# Nanobody mutations at a retron polymerase interface

The target is a retron-type RNA-directed DNA polymerase from Gammaproteobacteria, possibly one domain of it.

Target sequence: MNTQTPTGDDVTQRRDSKPAFSDNLFERVLQRDNILKAWQRVRANKGAAGIDGMTIDEFSAWAKSGHWKRVTTELVTGQYQPSPVRRVEIDKPDGGTRQLGIPTIVDRVIQQAIAQVLTPIFDPDFSDNSFA

Starting nanobody, numbered sequentially along the chain: QVQLQESGGGLVQAGGSLRLSCAASGSIFLPLAMGWYRQAPGKEREQVAGIKNDGTTKYADSVKGRFTISRDNDTVYLQMNSLKPEDTAVYYCAAKVILRGNIGELYSYWGQGTQVTVSS

This is the structural model for those sequences.
Amino acid sequence: MNTQTPTGDDVTQRRDSKPAFSDNLFERVLQRDNILKAWQRVRANKGAAGIDGMTIDEFSAWAKSGHWKRVTTELVTGQYQPSPVRRVEIDKPDGGTRQLGIPTIVDRVIQQAIAQVLTPIFDPDFSDNSFA
Amino acid sequence: QVQLQESGGGLVQAGGSLRLSCAASGSIFLPLAMGWYRQAPGKEREQVAGIKNDGTTKYADSVKGRFTISRDNDTVYLQMNSLKPEDTAVYYCAAKVILRGNIGELYSYWGQGTQVTVSS
Repeated sequence: MNTQTPTGDDVTQRRDSKPAFSDNLFERVLQRDNILKAWQRVRANKGAAGIDGMTIDEFSAWAKSGHWKRVTTELVTGQYQPSPVRRVEIDKPDGGTRQLGIPTIVDRVIQQAIAQVLTPIFDPDFSDNSFA
Repeated sequence: QVQLQESGGGLVQAGGSLRLSCAASGSIFLPLAMGWYRQAPGKEREQVAGIKNDGTTKYADSVKGRFTISRDNDTVYLQMNSLKPEDTAVYYCAAKVILRGNIGELYSYWGQGTQVTVSS
């Protein structure tokens, strides 16, 4: 990663990349306790179905029928592809509207599981490992 | 590809307030952290505030108690109160994300910047 000295004409493009996982971190994401915690958080937050129409109440049966095993294999082999989000309009408290992107429940569980592992170890200071 | 779009900068009198917004768009899978940096003429860029996905925040000592960072999904805000002339700078939004096409890597993006000018 290069130390950055951006000016007013710097682009908004990606400036650097770093691997997000080592093998140990990936194992931690997929640990049963981490996945169950992620599911509990997604279930508690509720929310509408994504583009696949799966509701919160349908997830457990879907996962137990072998579909979660397929997803974890895709994650390990690098074949996992998140679904597109479903875009919906919601009303703002002060009037007007905005759009939300609603991920599928499966993708929300994966997002939450990754966040649970990476967020505690991630330093929010960008100075030495993110920008320049 | 990701774009960060800042808004809310401008000219304000000392003691006044501004609210900056930065919307992230593109193929983001997980926005782990977002934040604000600033650069005044002749100075190095410095971090002003950061917020992680779990809500943890960090502030530069020079802005503690006056600035508040917050986040709503892929949009980050900086509420700037009790502004001083020394807060005059170009303010840059920054984000660390995992992209949909490559969940194995962490990417950093910058916005183009928005000018904040505080007159005495």

All structures and binding outcomes here come from computational prediction, not measurement.

## CDR2 and the loops on either side

Trial 1 introduces K52N/Y107N/S108D. The binder's Lys52 hydrogen-bonds to the backbone of target Thr119 and Phe122, Tyr107 rests on target Ser17, and Ser108 hydrogen-bonds to target Asp16. Predicted binding is essentially unchanged, and the starting design remains the parent sequence. Asn52 still lies against target Thr119 and Pro124, but the hydrogen bonds of positions 52 and 108 disappear, suggesting that they are dispensable in this combination.

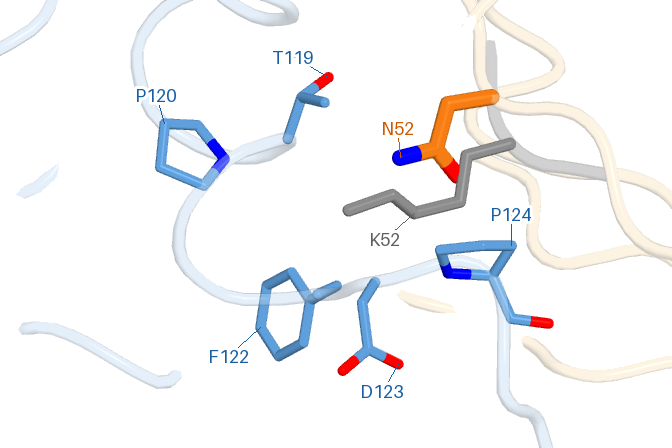
K52N near target Thr119, Phe122 and Pro124, with the old side chain gray, the new one orange and target residues blue. The close-ups each come from a single predicted structure, whose polar contacts are dashed; only those that persist from model to model count as bonds in the text.

Trial 2 makes M34R/D54H/K96Q. Met34 grazes target Phe126, Asp54 contacts target Thr119, and Lys96 lies against target Phe122 and Phe126. Predicted affinity falls, so the mutations are dropped. Arg34 and His54 keep similar contacts, but Gln96 loses target Phe122, and the binder's Lys58 loses its salt bridge to target Asp125. Either loss may contribute.

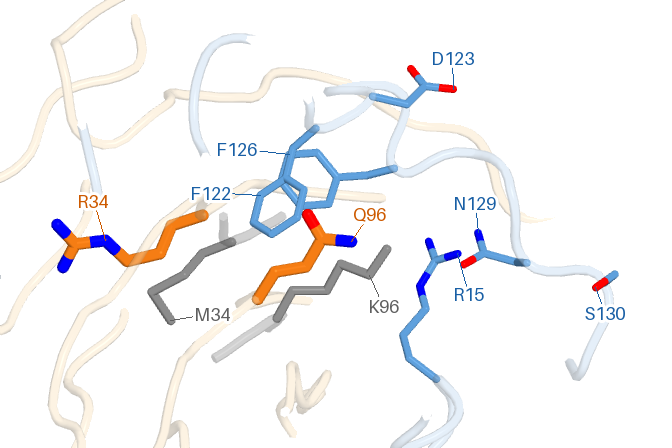
K96Q and M34R near target Phe122 and Phe126.

In trial 3, L30V/S108N/Y109K alters Leu30, which sits on target Ile114 and Ala115, Ser108, bonded to target Asp16, and Tyr109, which contacts target Gln13. Predicted binding holds steady, and the parent sequence stays. Val30 moves to target Gln111, Asn108 keeps the backbone bond to target Asp16, and Lys109 has no lasting partner. A smaller aliphatic residue appears acceptable at position 30.

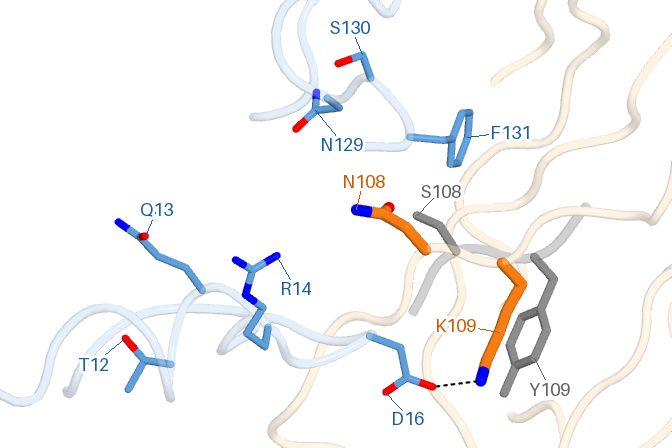
S108N and Y109K near target Gln13, Asp16 and Phe131.

Trial 4 tests R100E/E105Y/S108V. Arg100 rests on target Pro82 and hydrogen-bonds to the target's Ser83 backbone, while Glu105 and Ser108 bond to target Ser17 and Asp16, respectively. Predicted affinity falls sharply, and the variant is discarded. All three replacements only skim the target. Glutamate cannot donate a hydrogen bond as arginine does, a plausible cause, though the mutations are not separated.

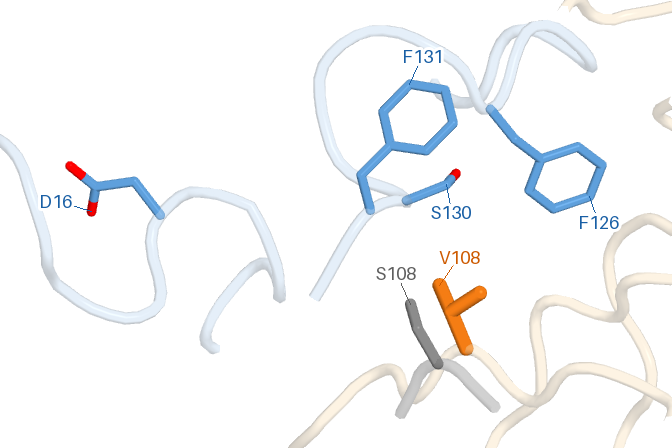
S108V near target Asp16, Phe126 and Phe131.

Trial 5 pairs L32E/Y107E, replacing side chains that contact target Leu118 and Ser17, respectively. Predicted binding is greatly reduced, and neither mutation is kept. No reliable bound arrangement emerges, so the new contacts are unknown. Placing a charge against the target's nonpolar Leu118 is probably costly.

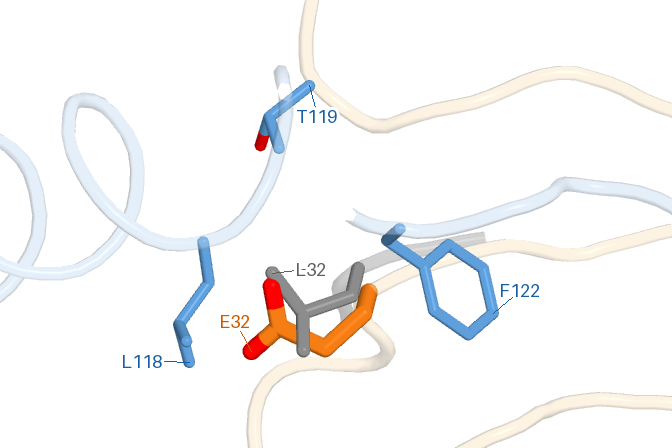
L32E, overlaid on the earlier pose, near target Leu118, Thr119 and Phe122.

Trial 6 applies G101S/S108D. Gly101 has no stable partner, while Ser108 bonds to target Asp16 and rests on target Phe131. Predicted affinity rises, and this variant becomes the parent sequence. Ser101 stays clear of the target, and Asp108 only brushes several target residues, including Arg15. The contacts do not explain the gain, and S108D was also part of the neutral trial 1.

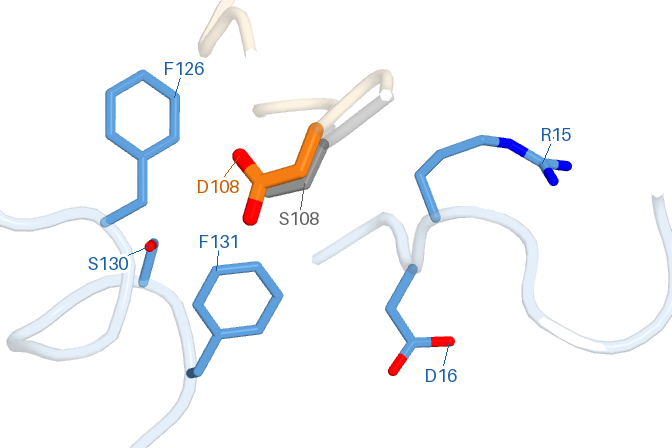
S108D near target Arg15, Asp16 and Phe131.

## The surface around target Leu118 to Phe126

Trial 7 combines L32I/K52I/G104R. Leu32 contacts target Leu118 and Phe122, Lys52 bonds to the backbone of target Thr119 and Phe122, and Gly104 pairs its backbone with target Ala20. Predicted affinity drops steeply, and the set is rejected. The binder's placement becomes uncertain. Isoleucine branches near the backbone and may fit poorly at either site, or arginine may crowd the space around glycine.

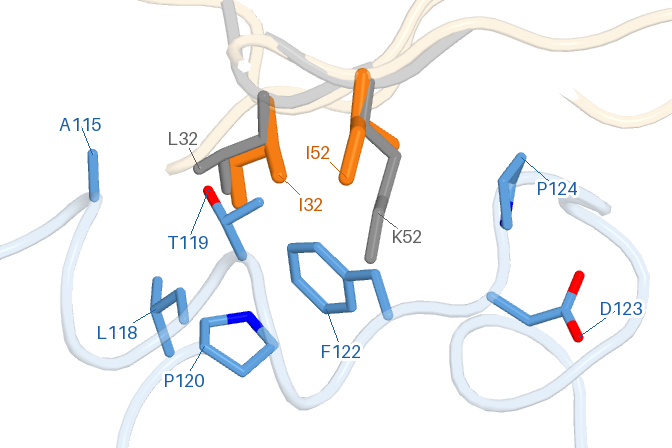
K52I and L32I, overlaid on the earlier pose, near target Leu118, Thr119 and Phe122.

Trial 8 brings in A33I/K58R/R100Q. Ala33 contacts target Phe126, Lys58 forms salt bridges with target Asp123 and Asp125, and Arg100 engages target Pro82 and Ser83. Predicted binding is strongly reduced, so the parent sequence stands. No dependable complex is modelled. K58R preserves the charge, making added bulk at position 33 or the loss of Arg100 likelier causes.

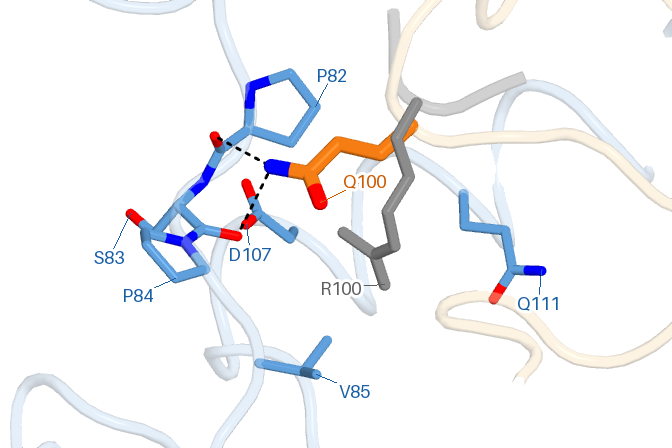
R100Q near target Pro82, Ser83 and Asp107.

In trial 9, K52I/N53S/V97A replaces Lys52, bonded to the target backbone, Asn53, which grazes target Ala115 and Thr119, and Val97, which has no regular partner. Predicted affinity falls far, and the mutations are set aside. The pose is again unresolved. K52I is shared with trial 7, whereas asparagine was tolerated in trial 1, suggesting that this site prefers a polar side chain.

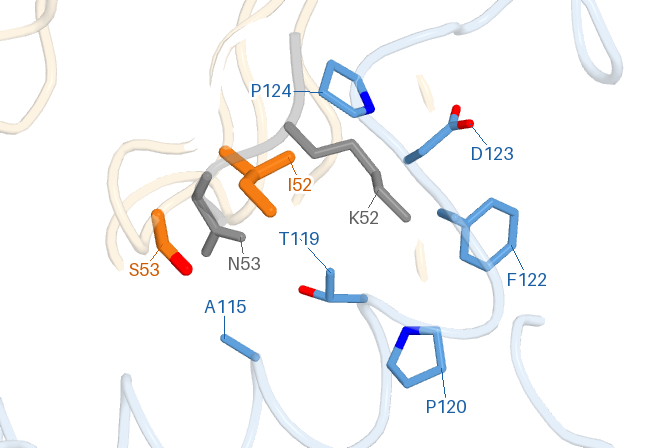
K52I and N53S near target Ala115, Thr119 and Phe122.

Trial 10 examines A95L/I103Y/Y109K. Ala95 brushes target Phe126, Ile103 sits against target Leu75, Tyr80 and Pro82, and Tyr109 contacts target Arg15. Predicted binding is reduced, and the variant is not retained. Tyr103 gains a hydrogen bond to the target's Tyr80 backbone but loses Leu75, while Leu95 and Lys109 make only glancing contact. The new bond may not repay the lost nonpolar packing.

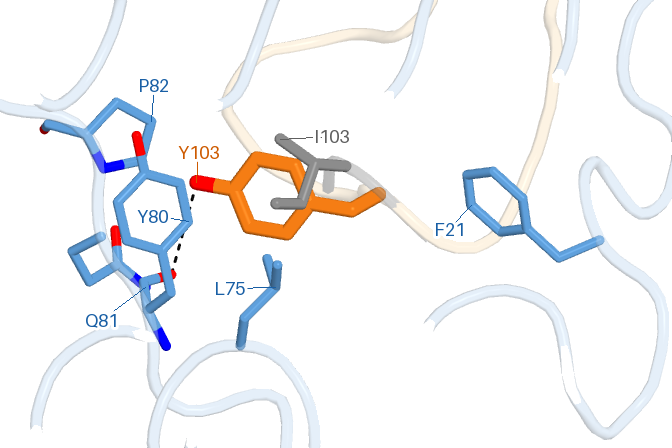
I103Y near target Leu75, Tyr80 and Pro82.

Trial 11 makes G50L/A94F/Y107D. Gly50 just reaches target Pro124, Ala94 contacts target Phe126, and Tyr107 rests on target Ser17. Predicted binding is improved, and all three mutations enter the parent sequence. The binder shifts: Leu50 packs against target Pro124, Phe94 and Asp107 have no steady partners, and Tyr37 loses its hydrogen bonds to target Asp125 and Phe126. Leucine covering the proline ring may help, although its effect is not isolated.

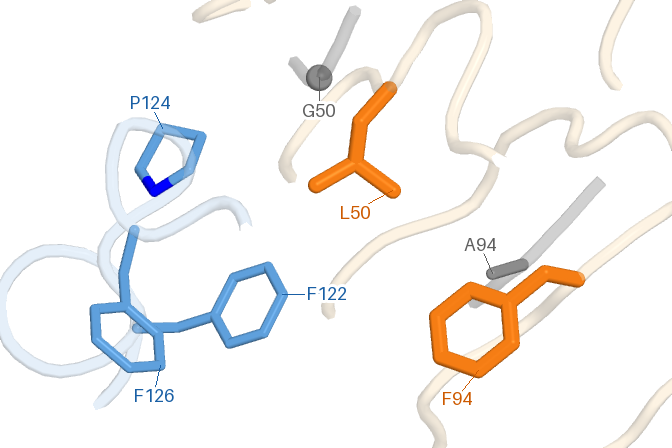
G50L and A94F near target Phe122, Pro124 and Phe126.

## CDR1 and the tip of CDR3

Trial 12 tests F29H alone. Phe29 nestles among target Pro82, Asp107, Ile110 and Gln111, and its backbone hydrogen-bonds to that glutamine. Predicted affinity falls sharply, so phenylalanine stays. The binder moves, leaving His29 against target Arg108 and Gln111, and its Asp72 loses a salt bridge to target Arg98. The smaller, more polar ring probably suits the proline and isoleucine poorly.

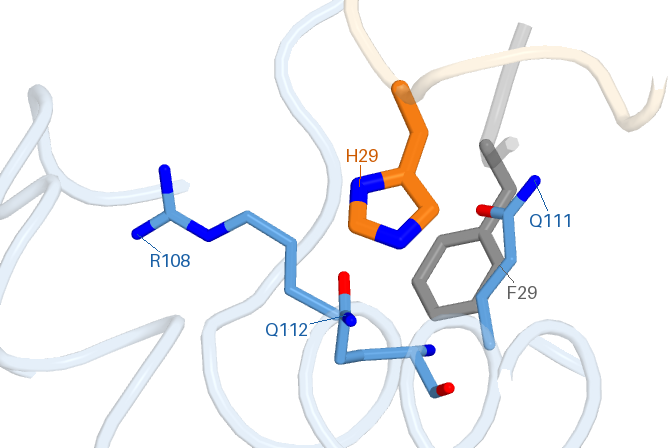
F29H near target Arg108, Gln111 and Gln112, with the old binder overlaid on the new pose.

Trial 13 introduces L30F/Y59A. Leu30 lies on target Ile114 and Ala115, and Tyr59 makes no consistent contact. Predicted binding is greatly reduced, and both mutations are dropped. In a shifted pose, Phe30 meets target Arg108, Gln111 and Gln112, while neighboring Phe29 loses its hydrogen bond and part of its packing. Since valine was tolerated, the ring may be too large, though Y59A could also contribute.

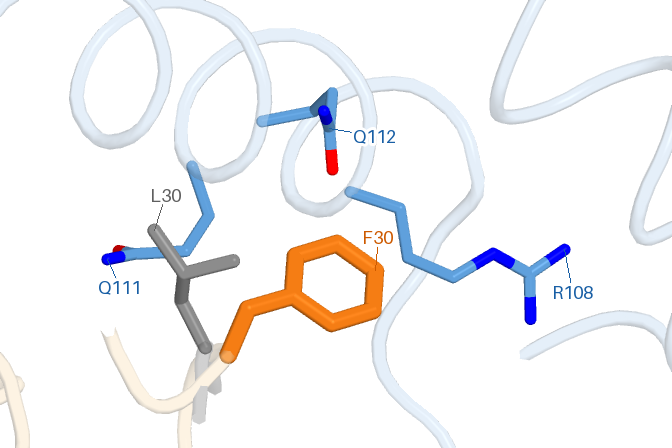
L30F near target Arg108, Gln111 and Gln112, with the old binder overlaid on the new pose.

Trial 14 applies F29L/K96V/D107Q. Phe29 occupies its site beside target Pro82 and Ile110, Lys96 contacts target Phe122, and the binder's Asp107 has no stable partner. A large fall in predicted affinity follows, leaving the parent sequence in place. The pose changes, and Val96 still reaches target Phe122, but Leu29 retains only the backbone bond to target Gln111. Together with F29H, this suggests that position 29 needs both size and hydrophobicity.

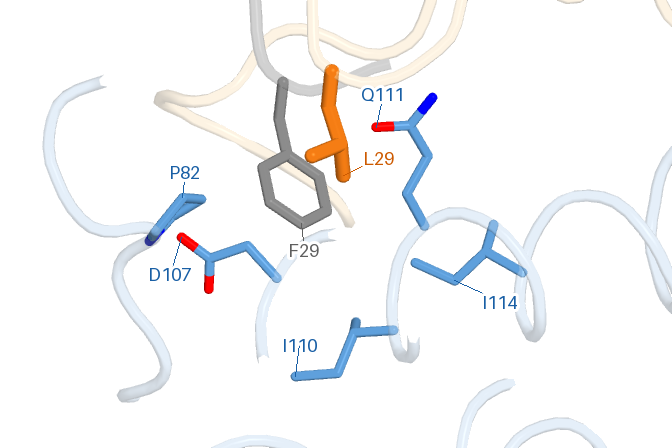
F29L near target Pro82, Ile110 and Gln111.

Trial 15 makes the single mutation P31I, at a residue without lasting target contact. Predicted affinity rises, and the variant becomes the parent sequence. Ile31 has no steady partner either, but the binder shifts and its Leu32 leaves target Thr119. The contacts offer no explanation; removing proline's backbone constraint may let CDR1 settle more favorably.

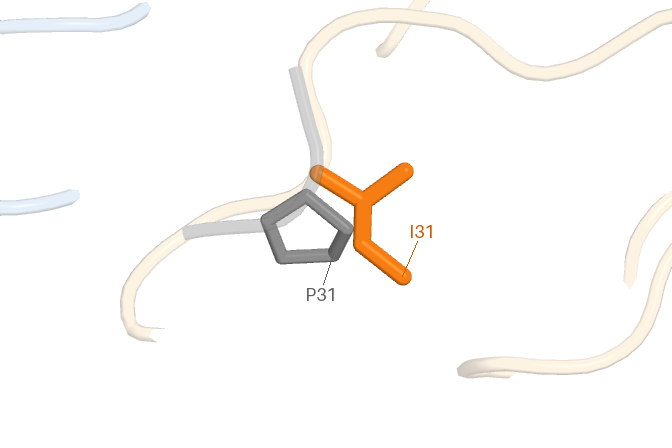
P31I, with no target residue close enough to be drawn.

Trial 16 combines K96L/G104L/E105L. Lys96 contacts target Phe122, Gly104 skims target Ser22, Leu25 and Phe26, and Glu105 has no regular partner. Predicted binding is much reduced, and the set is rejected. The pose shifts, with Leu96 still on target Phe122, Leu104 on target Phe26 and bonded to the target's Phe21 backbone, and Leu105 on target Ala20. The binder's Ile103 loses target Phe26, so the added bulk may displace useful packing.

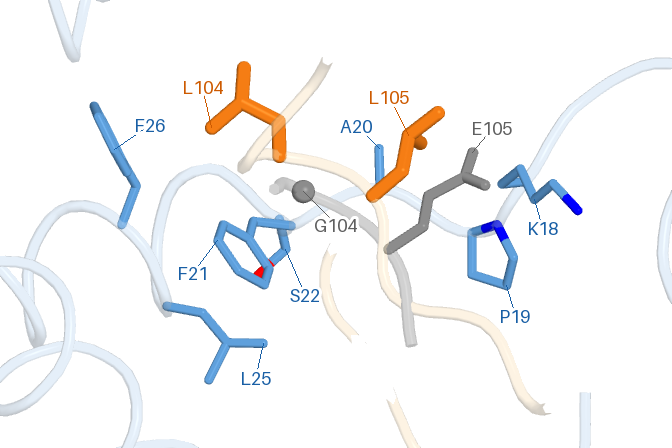
G104L and E105L near target Ala20, Phe21 and Phe26.

## The resulting interface

The best design carries P31I/G50L/A94F/G101S/Y107D/S108D. Its predicted binding is far better than that of the start, and its interface is modelled with confidence.

Final sequence: QVQLQESGGGLVQAGGSLRLSCAASGSIFLILAMGWYRQAPGKEREQVALIKNDGTTKYADSVKGRFTISRDNDTVYLQMNSLKPEDTAVYYCFAKVILRSNIGELDDYWGQGTQVTVSS

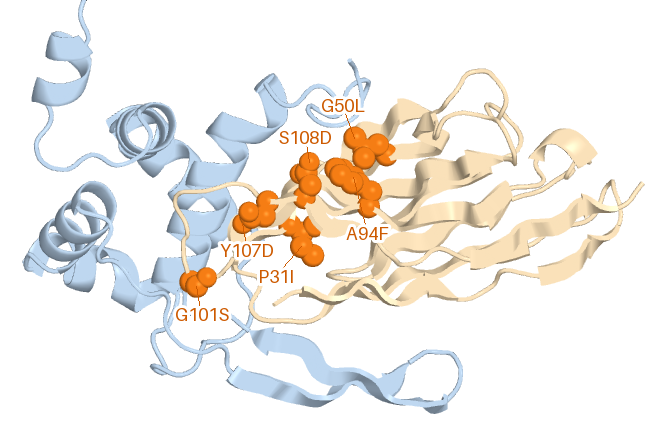
The final complex, with the target pale blue, the binder pale orange and the side chains that differ from the start as orange spheres.

The predictions favor nonpolar CDR1 side chains along the target helix from Asp107 to Thr119: phenylalanine at binder position 29, a modest aliphatic residue at 30, and leucine at 32. Isoleucine is preferred to proline at 31, apparently for indirect reasons. Binder Ala33, Leu50 and Lys96 gather around target Phe122, while Ile103 covers target Phe26, Leu75 and Pro82, and Leu106 meets target Leu118.

The favored polar contacts join binder Lys52 and Arg100 to the target backbone, Lys58 to target Asp125, and Asp72 to target Arg98. Contacts with the target's N-terminal stretch appear expendable.

The clearest change to avoid is histidine at binder position 29. On evidence from combined mutations, the predictions also disfavor leucine at 29, an aromatic ring at 30, glutamate or isoleucine at 32, isoleucine at 52, bulk at 104, and replacing Lys96 or Arg100.